The surface that the binder covers on its target, an archaeal winged helix-turn-helix transcriptional regulator, is largely helical and hydrophobic, with charged side chains along its edges. The binder is a 74-residue miniprotein that lays its first two helices against this surface.

The target sequence is: MNLEPGNLVIQFFSSLADKTRLKIVLSLAEKPRTVNEIHNHLGKNNLTLSAISHQLKHLSDLNIVSYEKNGKEKLFSLSENICWCILKDAFSQFGRKVKIECKKCGESRK

The starting design is: DDEEEQEVLLITFALFLHFIRSYRRRLRRSSGGGDSVLTAEELESIFEEMVRWYRRNIKNPRLRREMDRMLREL

All structures and outcomes here are computed, not measured, and each change in binding reflects how a predictive model rates that variant's interface. Every candidate is made by mutating the baseline, the best binder so far, and is compared with it.

## Candidate 1: positions 5 and 18

Glutamate 5 to aspartate is paired with histidine 18 to tyrosine, both in the first helix. Glu5 rests against the target's Lys19, and His18 against its Ile86. The modelled interface is essentially unchanged, and neither mutation is kept. Both contacts persist, and Asp5 adds a salt bridge to Lys19 without evident net benefit.

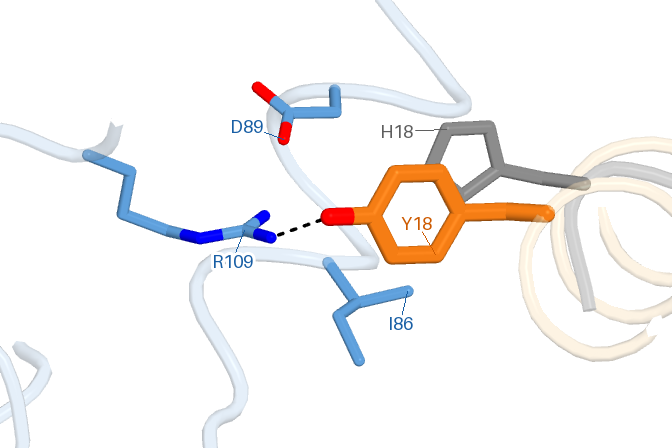
Histidine 18 to tyrosine near the target's Ile86, Asp89 and Arg109, with the old side chain in gray, the new in orange and target residues in blue. Only one of the repeated predictions is pictured each time, with dashes for its possible hydrogen bonds; only those that persist from model to model count as bonds in the text.

## Candidate 2: position 38

Leucine 38 to methionine alters a loop residue that lies on the target's Pro5. The candidate comes out level in the prediction, so leucine stays. Methionine reaches the target's Val9 as well, but either hydrophobic side chain seems adequate here.

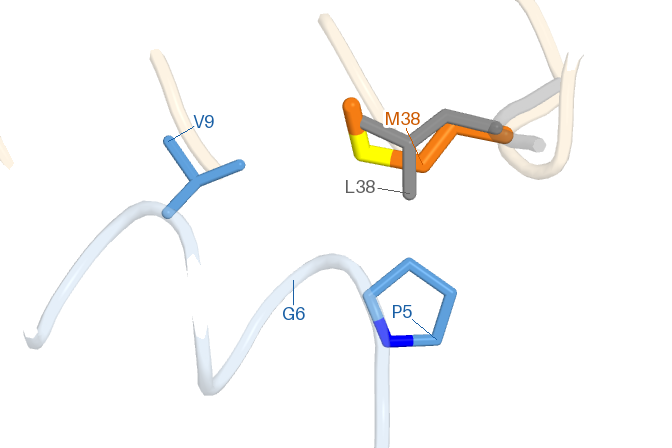
Leucine 38 to methionine beside the target's Pro5, Gly6 and Val9, with the old binder superimposed on the new pose.

## Candidate 3: positions 4 and 54

Glutamate 4 to tyrosine accompanies tyrosine 54 to leucine. Glu4 has no lasting target contact, while Tyr54, in the second helix, touches the target's Ala17. The modelled interface deteriorates, and both mutations are dropped. The binder is no longer placed with confidence, and the responsible mutation cannot be singled out.

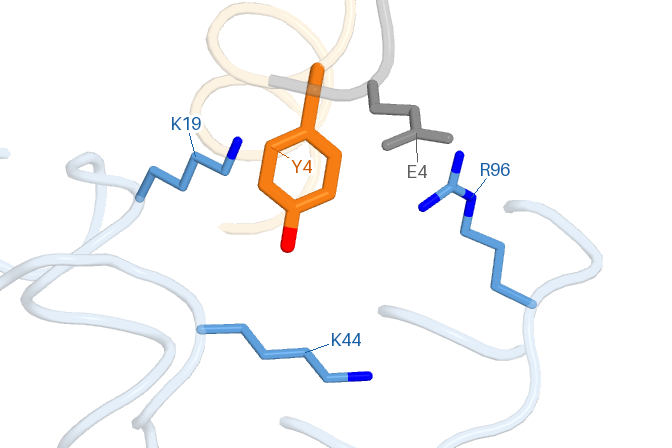
Glutamate 4 to tyrosine, with the target's Lys19, Lys44 and Arg96.

## Candidate 4: positions 10 and 16

Leucine 10 to asparagine and phenylalanine 16 to leucine replace residues that meet the target's Phe94 and Phe13, respectively. The prediction hardly moves, and the baseline stands. Asn10 only grazes Phe94, while Leu16 holds on to Phe13, suggesting that both sites allow some latitude.

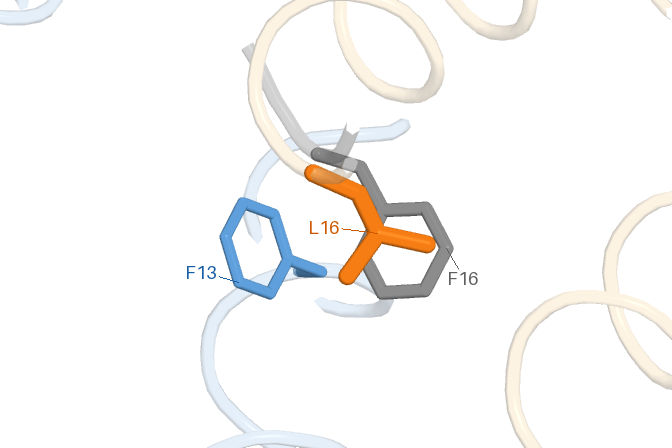
Phenylalanine 16 to leucine against the target's Phe13.

## Candidate 5: position 19

Phenylalanine 19 to leucine removes a first-helix ring that covers the target's Val9 and Phe13. This candidate comes out behind in the prediction and is set aside. Its pose is uncertain; leucine may fit this hydrophobic patch less well than the ring does.

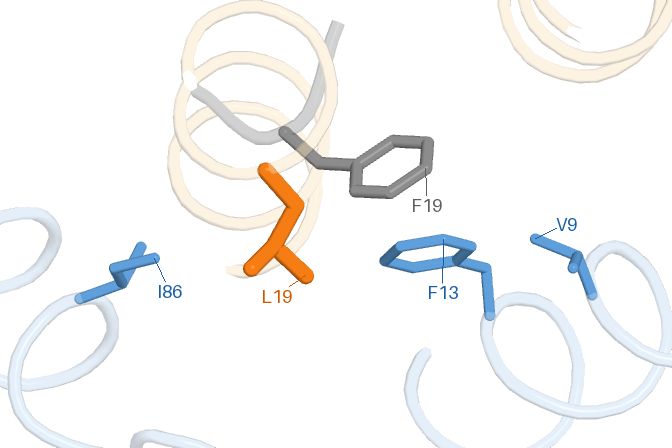
Phenylalanine 19 to leucine, with the target's Val9, Phe13 and Ile86.

## Candidate 6: position 8

Valine 8 to methionine lengthens a side chain that sits against the target's Leu22. The modelled interface deteriorates, so valine remains. No reliable pose emerges, perhaps because the site has room only for a compact residue.

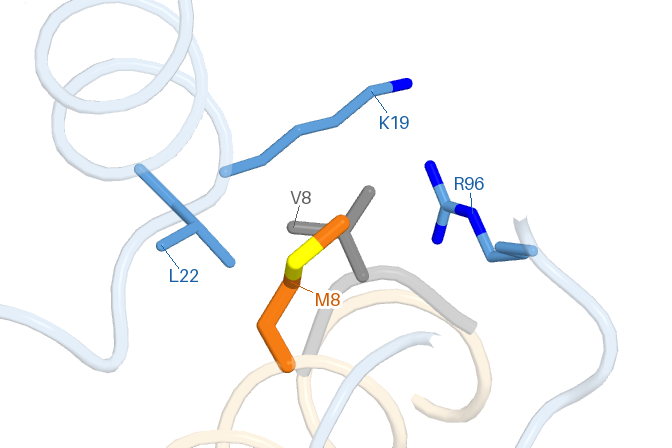
Valine 8 to methionine among the target's Lys19, Leu22 and Arg96.

## Candidate 7: positions 5 and 14

Glutamate 5 to glutamine is combined with alanine 14 to glutamine. Glu5 leans on the target's Lys19, and Ala14 scarcely reaches its Ala90 and Gln93. The modelled interface improves greatly, and both mutations enter the baseline.

Gln5 hydrogen bonds to the target backbone at Ala17 and Lys19, while Gln14 lies along the target's Gln93 and hydrogen bonds to it. The binder's Glu4 gains a salt bridge to Lys23, and its Val8 gains contact with Ala17 and Asp18, although its Leu9 draws away from Ala17. Unlike a charged carboxylate or a methyl group, an amide can both donate and accept hydrogen bonds, which may anchor the helix at the polar edges of the site. The share due to each mutation is unresolved.

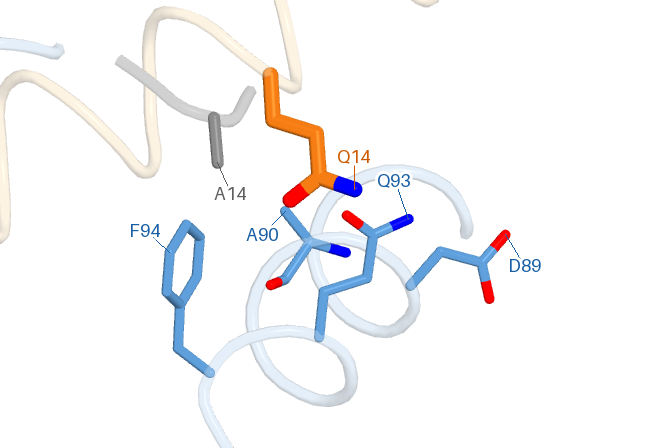
Alanine 14 to glutamine beside the target's Asp89, Ala90, Gln93 and Phe94.

## Candidate 8: position 19

Phenylalanine 19 to isoleucine again replaces the ring over the target's Val9 and Phe13. The result is a tie in the prediction, and phenylalanine is retained. Ile19 merely brushes Phe13, but the binder's Glu7, Ile11 and Leu15 pick up the target's Phe94, Ala90 and Trp84, respectively, while Leu15 leaves Ala90. This rearrangement may offset the lost packing.

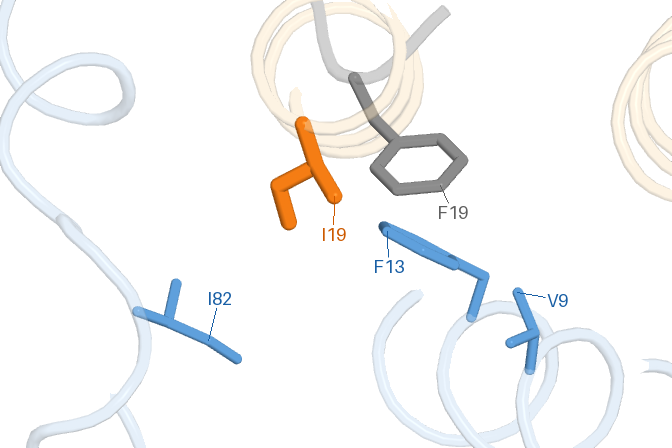
Phenylalanine 19 to isoleucine, with the target's Val9, Phe13 and Ile82.

## Candidate 9: position 5

Glutamine 5 to asparagine shortens the residue bonded to the target backbone at Ala17 and Lys19. The candidate falls behind in the prediction, and glutamine stays. Asn5 loses the hydrogen bonds and makes only glancing contact with Lys19, so the amide probably needs glutamine's extra methylene to reach.

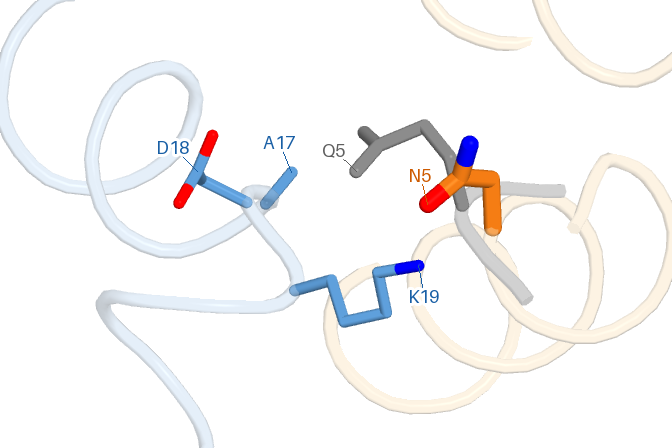
Glutamine 5 to asparagine near the target's Ala17, Asp18 and Lys19.

## Candidate 10: position 7

Glutamate 7 to lysine reverses the charge of a residue that forms a salt bridge with the target's Arg96. The modelled interface holds steady, and the mutation is not adopted. Lys7 finds no stable partner, which suggests that the bridge contributes little, as is common for exposed ion pairs.

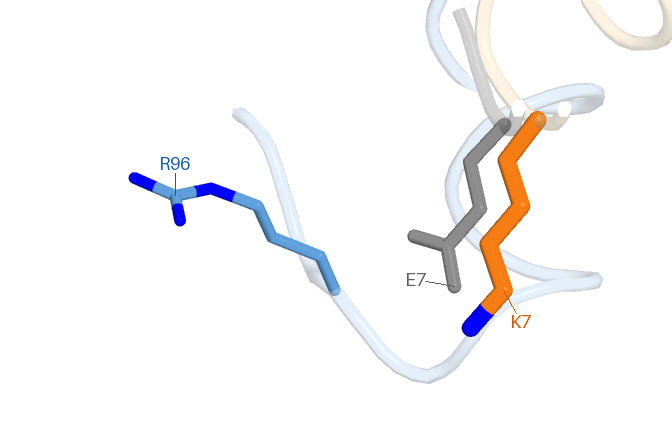
Glutamate 7 to lysine near the target's Arg96.

## Candidate 11: position 15

Leucine 15 to alanine trims a side chain lodged against the target's Ile86, Leu87 and Ala90. This candidate comes out ahead in the prediction and becomes the baseline. Ala15 only skims those residues and the target's Phe13. The binder's Ile11 gains contact with Gln93, while its Thr12 loses the target's Leu16. The contacts do not clearly explain the gain, though a smaller residue may let the helix settle more comfortably.

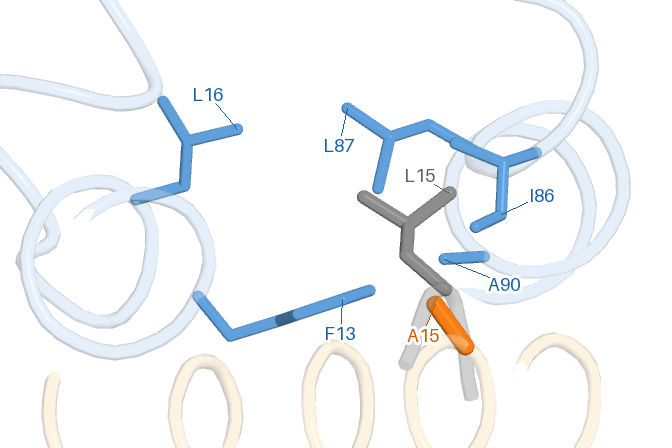
Leucine 15 to alanine among the target's Phe13, Leu16, Ile86, Leu87 and Ala90.

## Candidate 12: position 29

Arginine 29 to alanine affects a first-helix residue with no regular target contact. The prediction stays much the same, as does the baseline. Alanine makes no steady contact either, as expected for a position outside the interface.

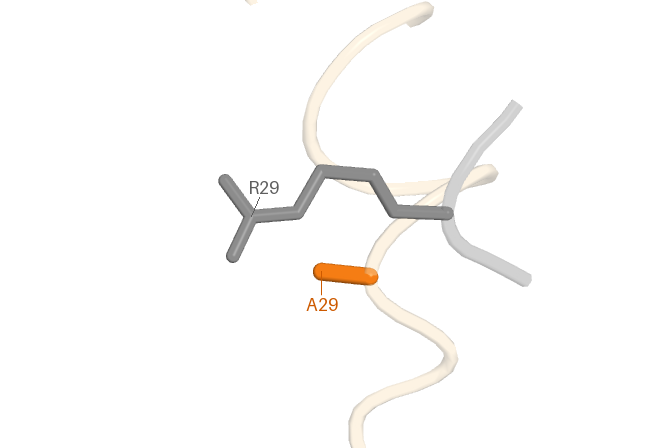
Arginine 29 to alanine, with no target residue close enough to draw.

## Candidate 13: positions 16 and 19

Phenylalanine 16 to methionine comes with phenylalanine 19 to leucine. Both rings meet the target's Phe13, and Phe19 also touches its Val9 and Ile86. The modelled interface deteriorates, and the pair is discarded. Both replacements still meet Phe13, now joined by the binder's Met50, but Leu19 loses Val9. Leucine 19 is a plausible cause, given its earlier result alone, although Met16 may contribute.

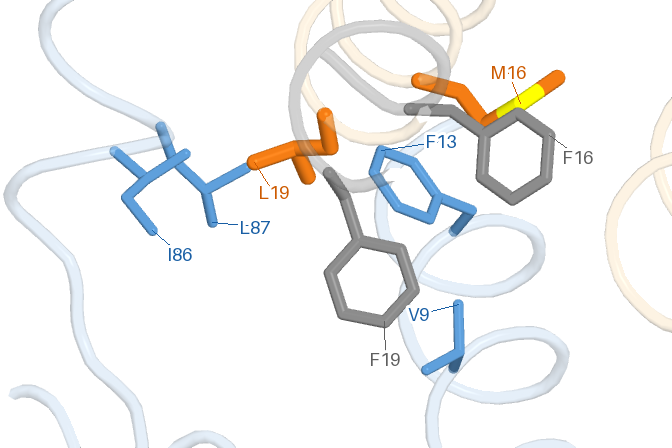
Phenylalanine 19 to leucine and phenylalanine 16 to methionine, with the target's Val9, Phe13, Ile86 and Leu87.

## Candidate 14: positions 11 and 19

Isoleucine 11 to methionine is made alongside phenylalanine 19 to glutamate. Ile11 contacts the target's Ala90, Gln93 and Phe94, and Phe19 its Val9, Phe13 and Ile86. The candidate lands far behind in the prediction, and neither mutation survives. The pose becomes unreliable. Burying a carboxylate among hydrophobic residues is likely to be costly, but the effect of Met11 cannot be separated.

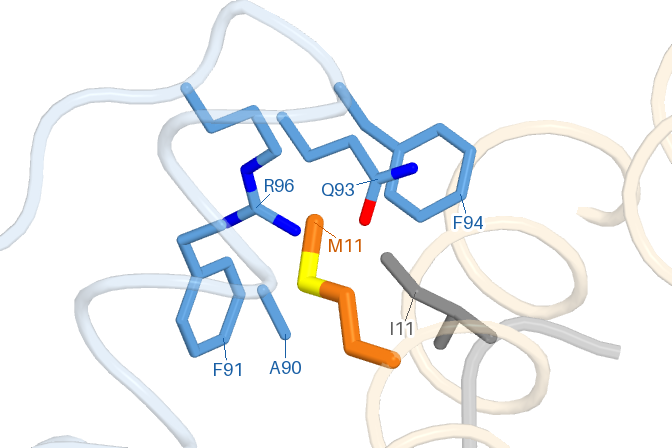
Isoleucine 11 to methionine beside the target's Ala90, Phe91, Gln93, Phe94 and Arg96.

## Candidate 15: position 9

Leucine 9 to aspartate changes a residue that now only just touches the target's Ala17. The modelled interface deteriorates sharply, and leucine is kept. No confident placement results, which so slight a contact does not explain. Aspartate may destabilize the first helix or bring charge into a sheltered spot.

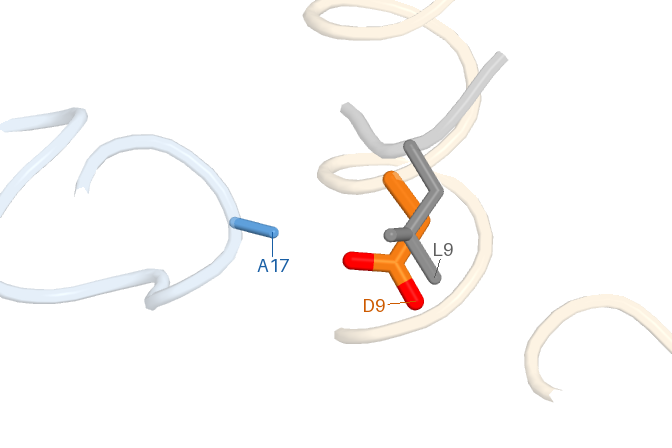
Leucine 9 to aspartate near the target's Ala17.

## Candidate 16: positions 16 and 50

Phenylalanine 16 to leucine is joined by methionine 50 to phenylalanine. Phe16 lies on the target's Phe13, and Met50, in the second helix, on its Ile10. The pair comes out behind in the prediction and is dropped.

Leu16 keeps Phe13, and Phe50 spreads across the target's Val9, Ile10 and Phe13. However, the binder's Ile46, Glu49 and Ile11 lose Val9, Ile10 and Gln93, respectively. Since Leu16 appeared tolerated in an earlier pairing, the new ring may be displacing its neighbors, though it is not tested alone.

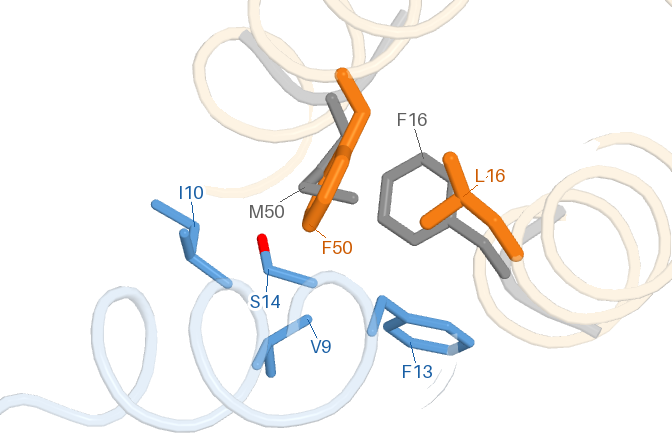
Methionine 50 to phenylalanine and phenylalanine 16 to leucine, with the target's Val9, Ile10, Phe13 and Ser14.

## Candidate 17: position 12

Threonine 12 to phenylalanine enlarges a residue that abuts the target's Ala17. In the prediction the candidate drops far behind, so threonine stays. The model cannot settle on a pose, probably because the helix runs too close to the target here to admit a ring.

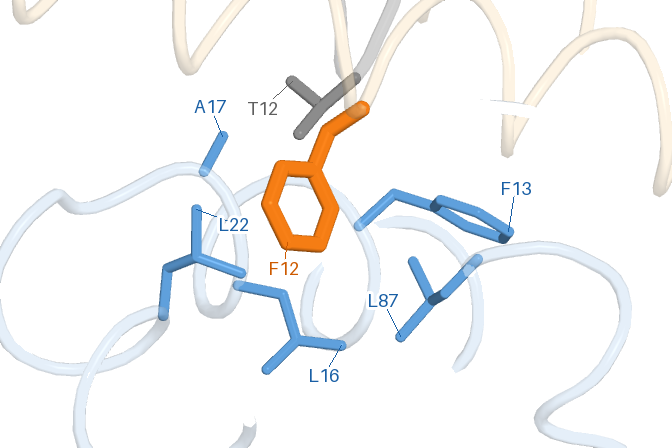
Threonine 12 to phenylalanine among the target's Phe13, Leu16, Ala17, Leu22 and Leu87.

## Candidate 18: position 18

Histidine 18 to leucine replaces a residue in faint contact with the target's Ile86 and Asp89. The modelled interface improves, and the mutation is carried into the baseline.

Leu18 nestles against the target's Asp89 and Ala90. The binder's Leu10, Ile11 and Thr12 gain the target's Phe94, Arg96 and Leu16, respectively, while Ile11 gives up Gln93 and Phe19 gives up Ile86. Leucine favors helices and may fit this shallow surface better than a ring, consistent with the lack of gain in the earlier pairing with tyrosine.

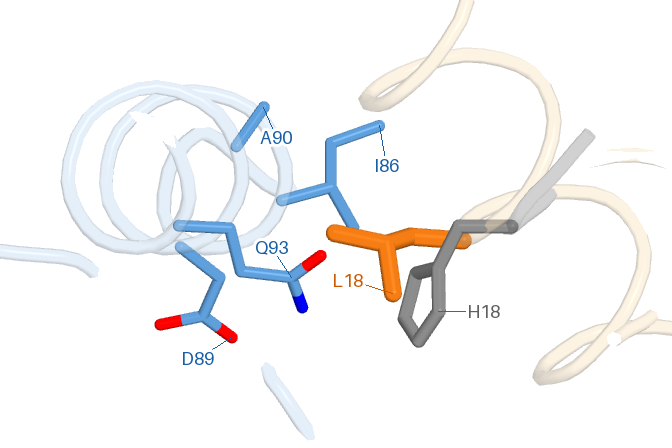
Histidine 18 to leucine beside the target's Ile86, Asp89, Ala90 and Gln93.

## Candidate 19: position 54

Tyrosine 54 to phenylalanine removes the hydroxyl from a ring that rests on the target's Ala17. The candidate comes out behind in the prediction, and tyrosine is retained. Phe54 hardly reaches Ala17; the binder's Phe19 regains Ile86, but its Ile11 loses Arg96. The hydroxyl may help fill or position this contact, a reading compatible with the earlier setback involving leucine.

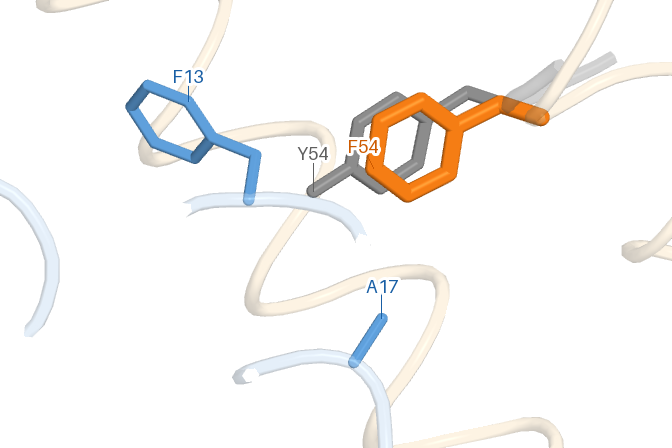
Tyrosine 54 to phenylalanine, with the target's Phe13 and Ala17.

## The final design and what the target favors

The best design overall is candidate 18, which carries glutamate 5 to glutamine, alanine 14 to glutamine, leucine 15 to alanine and histidine 18 to leucine. It comes out far ahead of the starting design in the prediction, with a confidently modelled interface.

Its sequence is: DDEEQQEVLLITFQAFLLFIRSYRRRLRRSSGGGDSVLTAEELESIFEEMVRWYRRNIKNPRLRREMDRMLREL

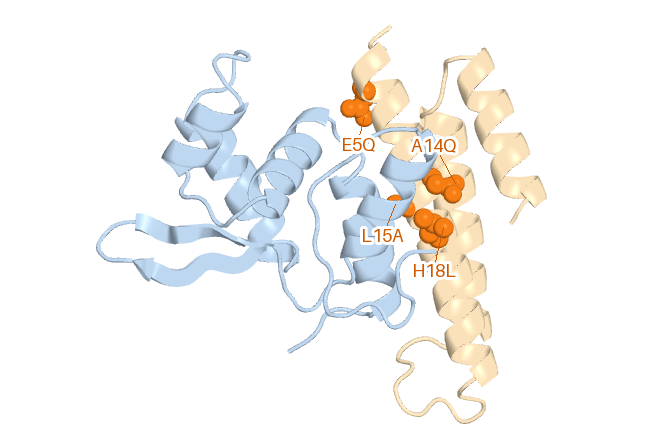
The final complex, with the target in pale blue, the binder in pale orange and side chains that differ from the start as orange spheres.

The predictions favor a hydrophobic center bordered by hydrogen bonds. The binder's Phe16, Phe19 and Met50 surround the target's Phe13, Ile11 meets its Phe91 and Phe94, and Trp53 and Tyr54 cover its Ala17. At the edges, the favored pair is glutamine at binder position 5, long enough to reach the target backbone, and glutamine at 14, facing Gln93. Where the first helix runs close to the target, the predictions prefer compact residues, namely Val8, Thr12 and Ala15, with leucine further along at 18.

The modelled results argue against extra bulk at binder positions 8 and 12, and probably 50, and against acidic residues at 9 and probably 19. They also disfavor a shorter amide at 5, loss of the hydroxyl at 54 and leucine at 19, although isoleucine there is tolerated. Positions 7, 29 and 38 appear more forgiving, and an added contact or salt bridge does not by itself improve predicted binding.